# Fitting a nanobody to an FMN-binding domain

The starting design is a nanobody that lies across a strand and a neighboring helix of its target, an FMN-binding domain-containing protein from Actinomycetes. None of these binders was made or assayed, so every structure and outcome is a prediction.

Target sequence: MPGTGGSTSPSTSGSASRTVTGDAVDTRWGPVQVQLTVAGGKITDVQVVEYPANNGRDQEINAQALPVLVQETLSAQSARIDMVSGATVTSDGYIGSLQSALDRAGL

Starting design: QVQLVESGGGLVQAGGSLRLSCAASGSIDSNNLMGWYRQAPGKERELVAAIFSDGITNYADSVKGRFTISRDNAKNTVYLQMNSLKPEDTAVYYCNFLSFSPGGNVLSTSTYWGKGTPVTVSS

Predicted structure:
């Protein structure tokens, strides 16, 4: 039953560090889903919590493309980043999930 | 935790060459991407070149054929050989280290940036 369920802390305010997960964006090879850590209005970290890894080729292509996309995100602080050559399907899914996460974070 | 130490920047005449170095120390995971980004005055930071621990490389179109990235895994050091330099290459060059762990269909990352080393190419 409800006890003392009132707010005890303003730690959910926008300037604190928090984790924001974007939509899982379906692609023809499987979903891509991004999770951001946001502090001080800046993206401080990006995790890819789901990406297509159905076979060894997909795993290799995406394992090389996703680190580049993460670095571009941290540099640009937005979803306006370049796709990775040879991995356009995964890049598109990543960008869609990233934009969803940014929208949820109010960025 | 990873620490990055950059060196090799400076002033050079157009057509000249410079070699940048970035040494990574601390807890170095086997799967990593090291590279160089640059930021010119009034411009956004852009990728220059990156190299995975297995030697696979990625270059910006603007530097292909002029710049070469390489690494010495024993020293966890990445190098950027910059040839045929142009005034447009003038920027602060930042070393970047990204540790990543692919596991099934999840990629976990940690990223680190150097302080930057200025490069000025005079005409």
């Amino acid at each position: 039953m409800p006890g003392t369920g009132g707010s005890t802390s303003p730690s959910t305010s926008g300037s604190a560090s928090r984790t924001v997960t974007g939509d899982a964006v379906d692609t023809r090879w499987g979903p891509v889903q991004v999770q951001l850590t946001v502090a001080g209005g800046k993206i401080t970290d990006v995790q890819v919590v789901e990406y297509p890894a159905n076979n060894g080729r997909d795993q290799e292509i995406n394992a090389q493309a996703l680190p580049v996309l993460v670095q571009e995100t941290l540099s640009a602080q937005s979803a306006r980043i370049d796709m990775v050559s040879g991995a356009t399907v995964t890049s598109d899914g990543y960008i869609g999930s990233l934009q969803s996460a940014l929208d949820r974070a109010g960025l | 935790q990873v620490q990055l130490v950059e060196s090799g920047g400076g002033l050079v005449q157009a057509g000249g060459s410079l070699r940048l170095s970035c040494a990574a120390s601390g807890s170095i995971d086997s799967n990593n991407l090291m590279g160089w980004y640059r930021q010119a005055p009034g411009k956004e930071r852009e990728l220059v070149a990156a190299i995975f621990s297995d030697g696979i490389t990625n270059y910006a179109d603007s530097v292909k054929g002029r710049f070469t990235i390489s690494r010495d895994n024993a020293k966890n050091t990445v190098y950027l050989q910059m040839n045929s330099l142009k005034p447009e290459d003038t920027a602060v060059y930042y070393c970047n280290f990204l540790s990543f762990s692919p596991g099934g269909n999840v990629l976990s990352t940690s990223t680190y940036w150097g302080k930057g080393t200025p490069v000025t190419v005079s005409s």

Numbering runs sequentially along each chain, without an antibody scheme. The binder's CDR3 loop follows the target strand, with Asn105, Leu107 and Thr109 hydrogen bonding to the backbone of target Tyr51, Val48 and Val46, respectively. Binder Leu33, Phe52, Leu98 and Phe100 cover the target helix around Pro67 and Gln71.

Each variant is built on the current lead and compared with it. Substitutions carry forward only when the variant takes the lead.

## CDR3 between strand and helix

Binder Leu107 pairs its backbone with target Val48 and nestles among Val48, Tyr51, Leu66 and Pro67. What does L107V do?

Result: Predicted affinity decreases sharply, and the variant cannot be placed reliably on the target. Valine is shorter and branches closer to the backbone, so it probably underfills this hydrophobic pocket.

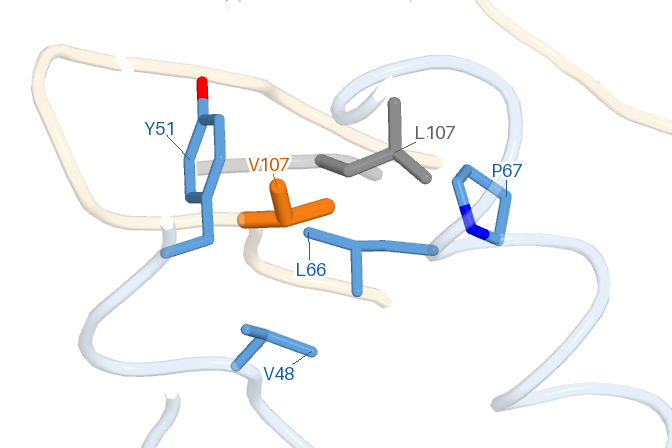
L107V, with the old side chain in gray, the new one in orange, and target Val48, Tyr51, Leu66 and Pro67 in blue. Only one of the repeated predictions is pictured each time, with dashes for its possible hydrogen bonds; the text goes by what most predictions agree on, which may be fewer bonds.

How does L107F fare, with an aromatic ring replacing leucine in the same pocket?

Result: The variant ranks lower, though the drop is smaller than with valine. Its binding geometry is uncertain, but the pocket seems to select for shape as well as hydrophobicity.

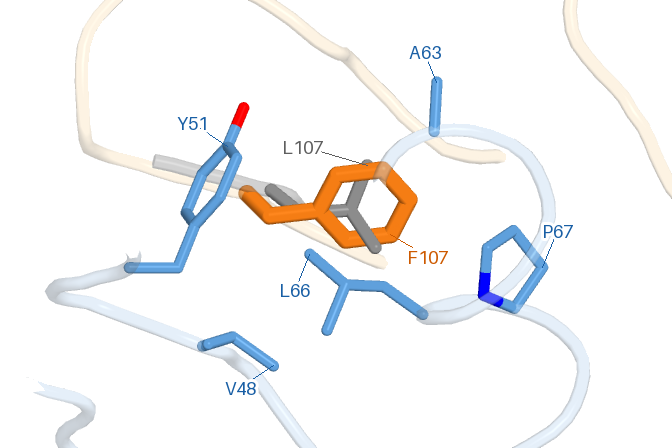
L107F among target Val48, Tyr51, Ala63, Leu66 and Pro67.

Binder Phe52, in CDR2, rests against target Gln64 and Pro67. Binder Thr109 touches target Val70 and hydrogen bonds to the Val46 backbone and, through its own backbone, to Gln47. What follows from F52T/T109A?

Result: The calculation strongly disfavors the pair and finds no dependable binding mode. Losing the aromatic ring, the hydroxyl at 109, or both could be responsible.

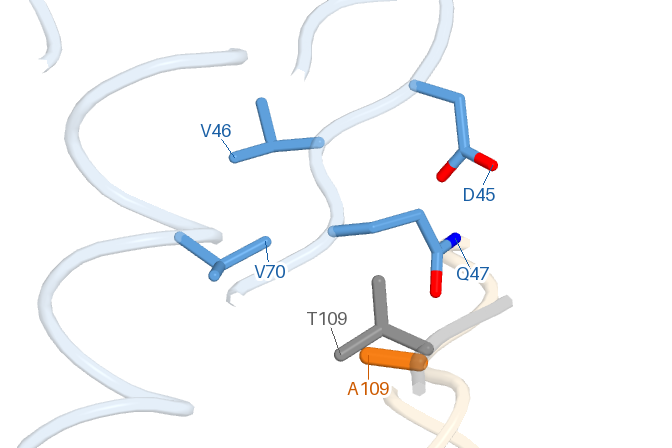
T109A, overlaid on the earlier design's pose, near target Asp45, Val46, Gln47 and Val70.

At the base of CDR3, binder Asn96 hydrogen bonds to target Gln71. How does N96H compare?

Result: Predicted affinity is essentially unchanged, and the starting design remains the current lead. Histidine gives up the bond and only grazes target Leu74, suggesting that the bond contributes little here.

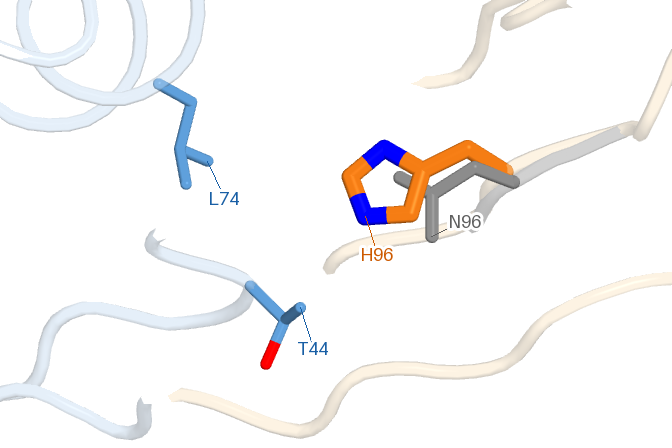
N96H near target Thr44 and Leu74, with the old binder overlaid on the new pose.

What happens when T109K alone replaces the binder threonine that meets target Val46, Gln47 and Val70?

Result: This is a much poorer predicted binder, with no trustworthy placement. Threonine offers a hydroxyl and a methyl group close to the backbone, a compact combination that a long, charged lysine probably cannot mimic.

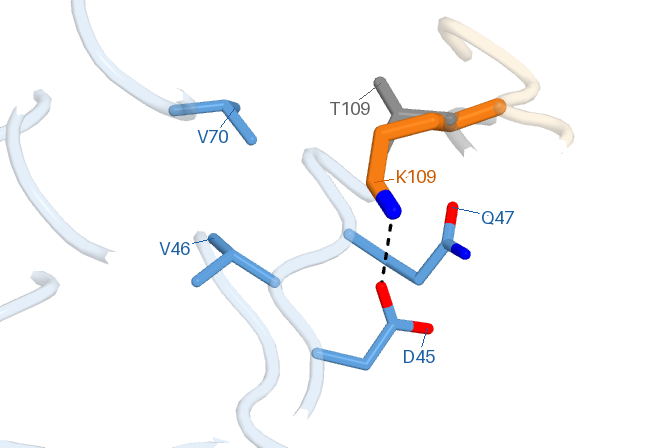
T109K beside target Asp45, Val46, Gln47 and Val70.

L107N/T109H puts an amide in place of the binder's pocket leucine and an imidazole in place of its threonine beside target Val46 and Val70. Where does it rank?

Result: It ranks far lower, and its contacts are unresolved. Asparagine is likely too polar for the pocket and histidine may crowd the strand, but their effects cannot be separated.

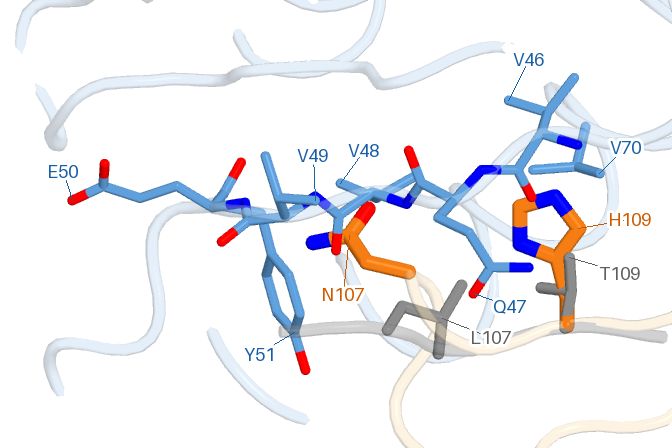
L107N/T109H, overlaid on the earlier design's pose, with target Val46 through Tyr51 and Val70.

Binder Ile56, in CDR2, just brushes target Gln64. What is the effect of I56S/T109Y, which also swaps the strand-bonding threonine for tyrosine?

Result: Predicted affinity is much lower, without a well-defined complex. Tyrosine's hydroxyl probably lies too far out to replace threonine's. That would fit the other variants at 109, although I56S may contribute.

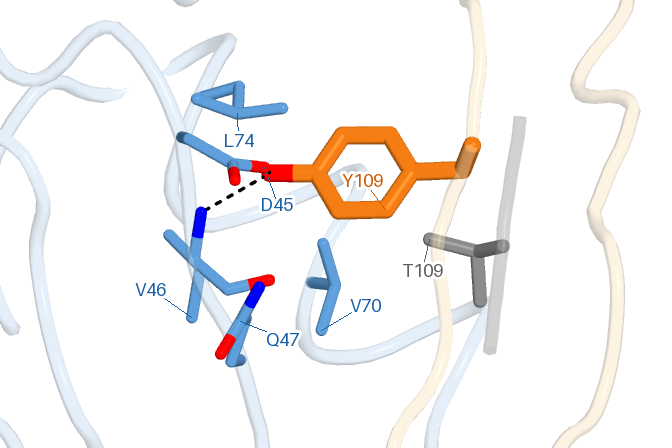
T109Y with target Asp45, Val46, Gln47, Val70 and Leu74.

Binder Ser108 makes only glancing contact with target Gln47. What does removing its side chain with S108G do?

Result: The variant ranks about level with the current lead and is not kept. Glycine still skims Gln47. Elsewhere, binder Glu44 gains a salt bridge to target Arg80, while binder Arg45 and Trp113 settle against target Ser75 and Leu74. These bring no net benefit, and the serine side chain appears dispensable.

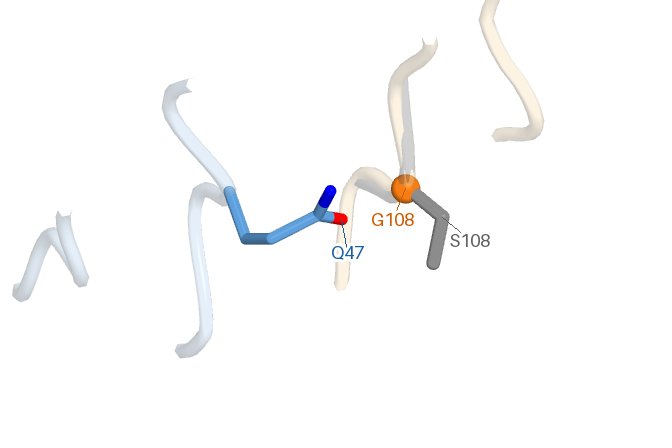
S108G next to target Gln47.

## The helix face and the neighboring strand

Binder Asn31, in CDR1, has no lasting target contact, and Asp54, in CDR2, lightly touches target Gln64. How does N31L/D54N fare?

Result: Predicted affinity increases, and this variant becomes the current lead. Leu31 just reaches target Ala63 and Pro67, while Asn54 has no steady partner. Binder Leu98 and Phe100 also gain contact with target Leu74 and Val70, respectively. Broader nonpolar coverage of the helix may explain the gain, but neither substitution can be credited alone.

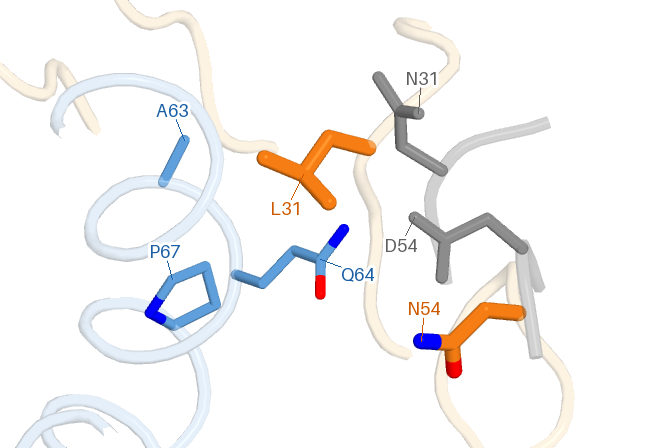
N31L/D54N with target Ala63, Gln64 and Pro67.

In this lead, binder Asn105 hydrogen bonds to target Glu50 and pairs its backbone with Tyr51. What does N105L do?

Result: The substitution is strongly disfavored by the calculation, and the binder's position becomes uncertain. Leucine cannot form side-chain hydrogen bonds, and it may also suit this bend of CDR3 less well than asparagine.

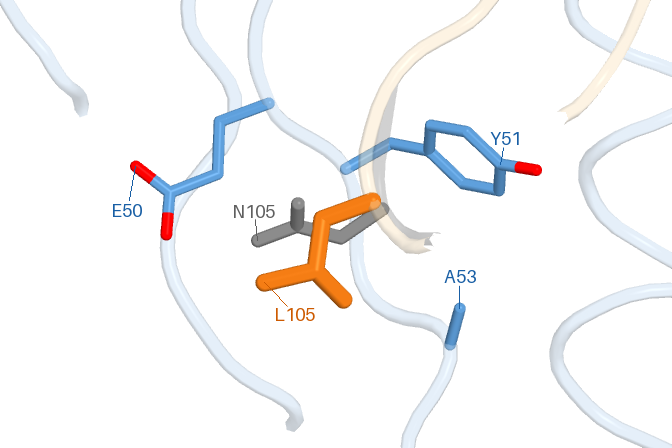
N105L near target Glu50, Tyr51 and Ala53.

Binder Leu33, in CDR1, now leans on target Gln71. What happens with the smaller, polar side chain of L33S?

Result: Predicted affinity is much higher, and L33S joins the current lead. Serine makes only slight contact with Gln71, but binder Phe52 now lies against that residue. Hydrogen bonds are lost from binder Asn105 to target Glu50 and from binder Thr109 to target Asp45 and Gln47. Leucine may have crowded the helix, with the closer fit outweighing those losses.

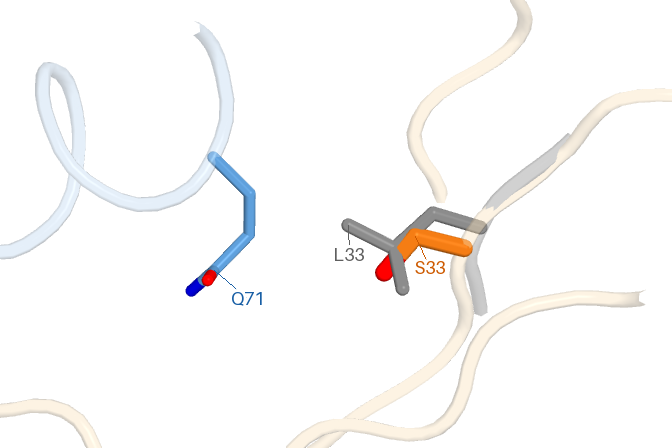
L33S beside target Gln71.

Binder Leu107 still sits among target Val48, Tyr51, Leu66 and Pro67. How does L107V behave in this new background?

Result: Predicted affinity again decreases steeply. Valine keeps the backbone bond to Val48 and the contacts with Tyr51 and Leu66, but loses the packing against Val48 and Pro67. Binder Leu31 also loses its hold on Pro67, although binder Asn105 regains its bond to target Glu50. Backbone pairing apparently cannot make up for an underfilled pocket.

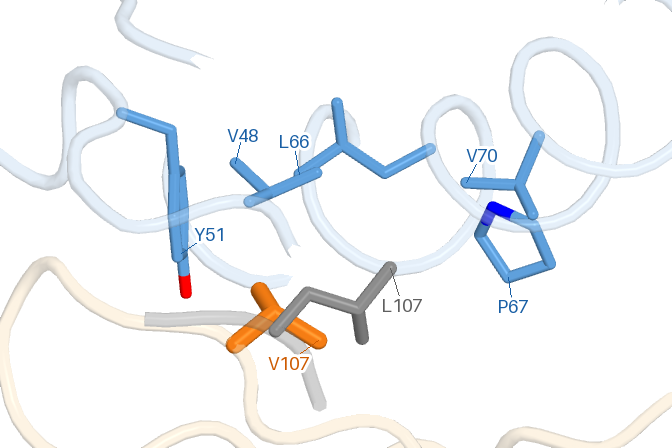
L107V among target Val48, Tyr51, Leu66, Pro67 and Val70.

In the current lead, binder Leu31 rests on target Pro67 and binder Ser33 grazes target Gln71. Where does L31G/S33H rank?

Result: It ranks far lower, and no reliable complex emerges. Glycine removes a nonpolar side chain, while histidine may restore crowding at 33. Either could account for the loss.

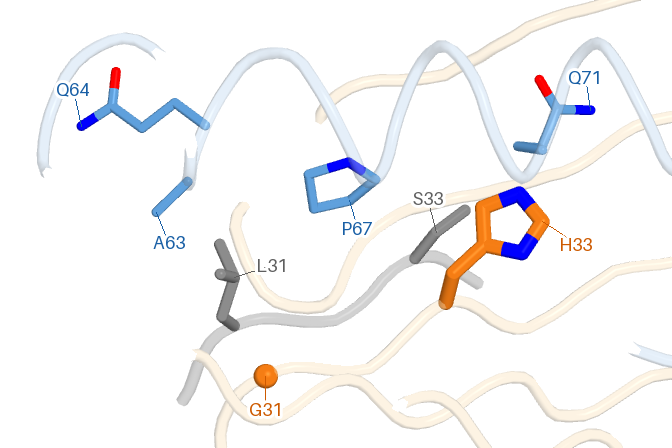
L31G/S33H with target Ala63, Gln64, Pro67 and Gln71.

Binder Asn58, in CDR2, hydrogen bonds to target Gln71. What comes of exchanging its amide for a hydrocarbon with N58L?

Result: The variant is a better predicted binder and becomes the current lead. Leu58 lies against target Val68 and Gln71. Binder Ser33 and framework Tyr37 now hydrogen bond to Gln71, with Tyr37 also pressing against it. The likely benefit is added nonpolar contact while the glutamine finds other polar partners.

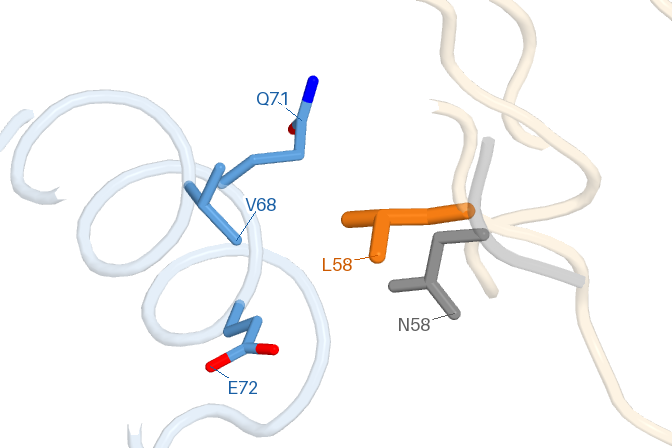
N58L with target Val68, Gln71 and Glu72.

## The flank and tip of CDR3

Binder Val106 sits against target Val49, and binder Ser108 skims target Gln47. What does V106I/S108D do?

Result: Predicted affinity is far lower, and the binding mode is unclear. Aspartate might be repelled by target Asp45, or isoleucine might fit poorly against Val49; the pair does not distinguish these possibilities.

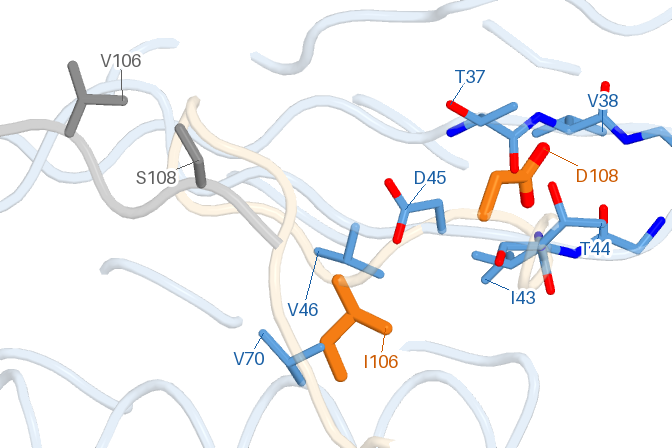
V106I/S108D, overlaid on the earlier design's pose, with target residues including Lys42 through Val46 and Val70.

Near the loop's tip, binder Pro102 makes faint contact with target Tyr51. How does P102E compare?

Result: It is a poorer predicted binder. Glutamate only brushes target Tyr51, Gln59 and Ala63, and binder Tyr37 loses its packing against target Gln71. Proline's rigidity may help shape the loop, whereas glutamate adds a charge with no clear partner.

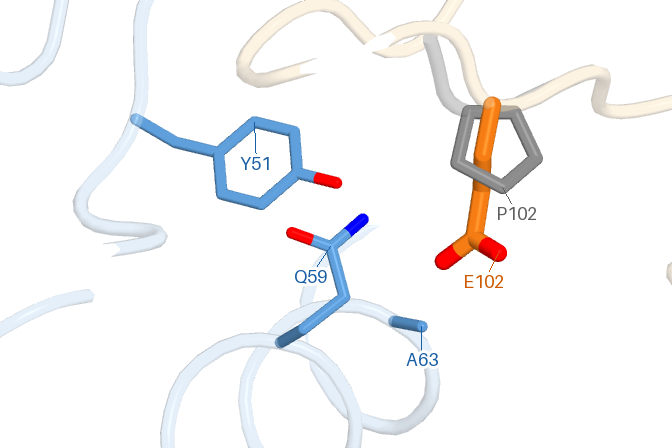
P102E near target Tyr51, Gln59 and Ala63.

## The whole interface

The best design carries N31L/L33S/D54N/N58L, and its predicted affinity is much higher than the starting design's. Its interface is modelled with confidence, and its CDR3 sequence is unchanged.

Final design: QVQLVESGGGLVQAGGSLRLSCAASGSIDSLNSMGWYRQAPGKERELVAAIFSNGITLYADSVKGRFTISRDNAKNTVYLQMNSLKPEDTAVYYCNFLSFSPGGNVLSTSTYWGKGTPVTVSS

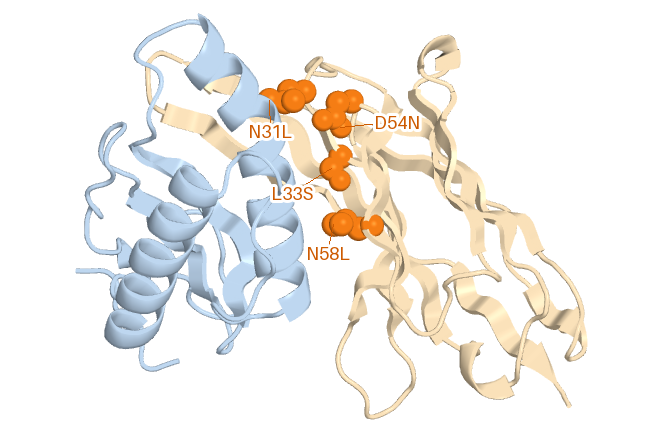
The final complex, with the target in pale blue, the binder in pale orange, and side chains that differ from the start as orange spheres.

Along the target strand, the predictions favor a backbone-paired CDR3 with closely fitted side chains. Binder Leu107 fills the pocket by target Tyr51, Leu66 and Pro67, Thr109 supplies a compact hydroxyl, and Asn105 and Pro102 probably support the loop's shape. The predictions disfavor valine or phenylalanine at 107, lysine at 109, leucine at 105 and glutamate at 102. Histidine at 96 and glycine at 108 are tolerated without gain.

Over the helix, they favor nonpolar coverage of target Pro67 and Val68, provided by binder Leu31, Phe52 and Leu58, though of these only position 58 was varied alone. Around target Gln71, they favor avoiding bulk at binder position 33, where a small serine leaves room for the glutamine and joins Tyr37 and Asn96 in hydrogen bonding to it.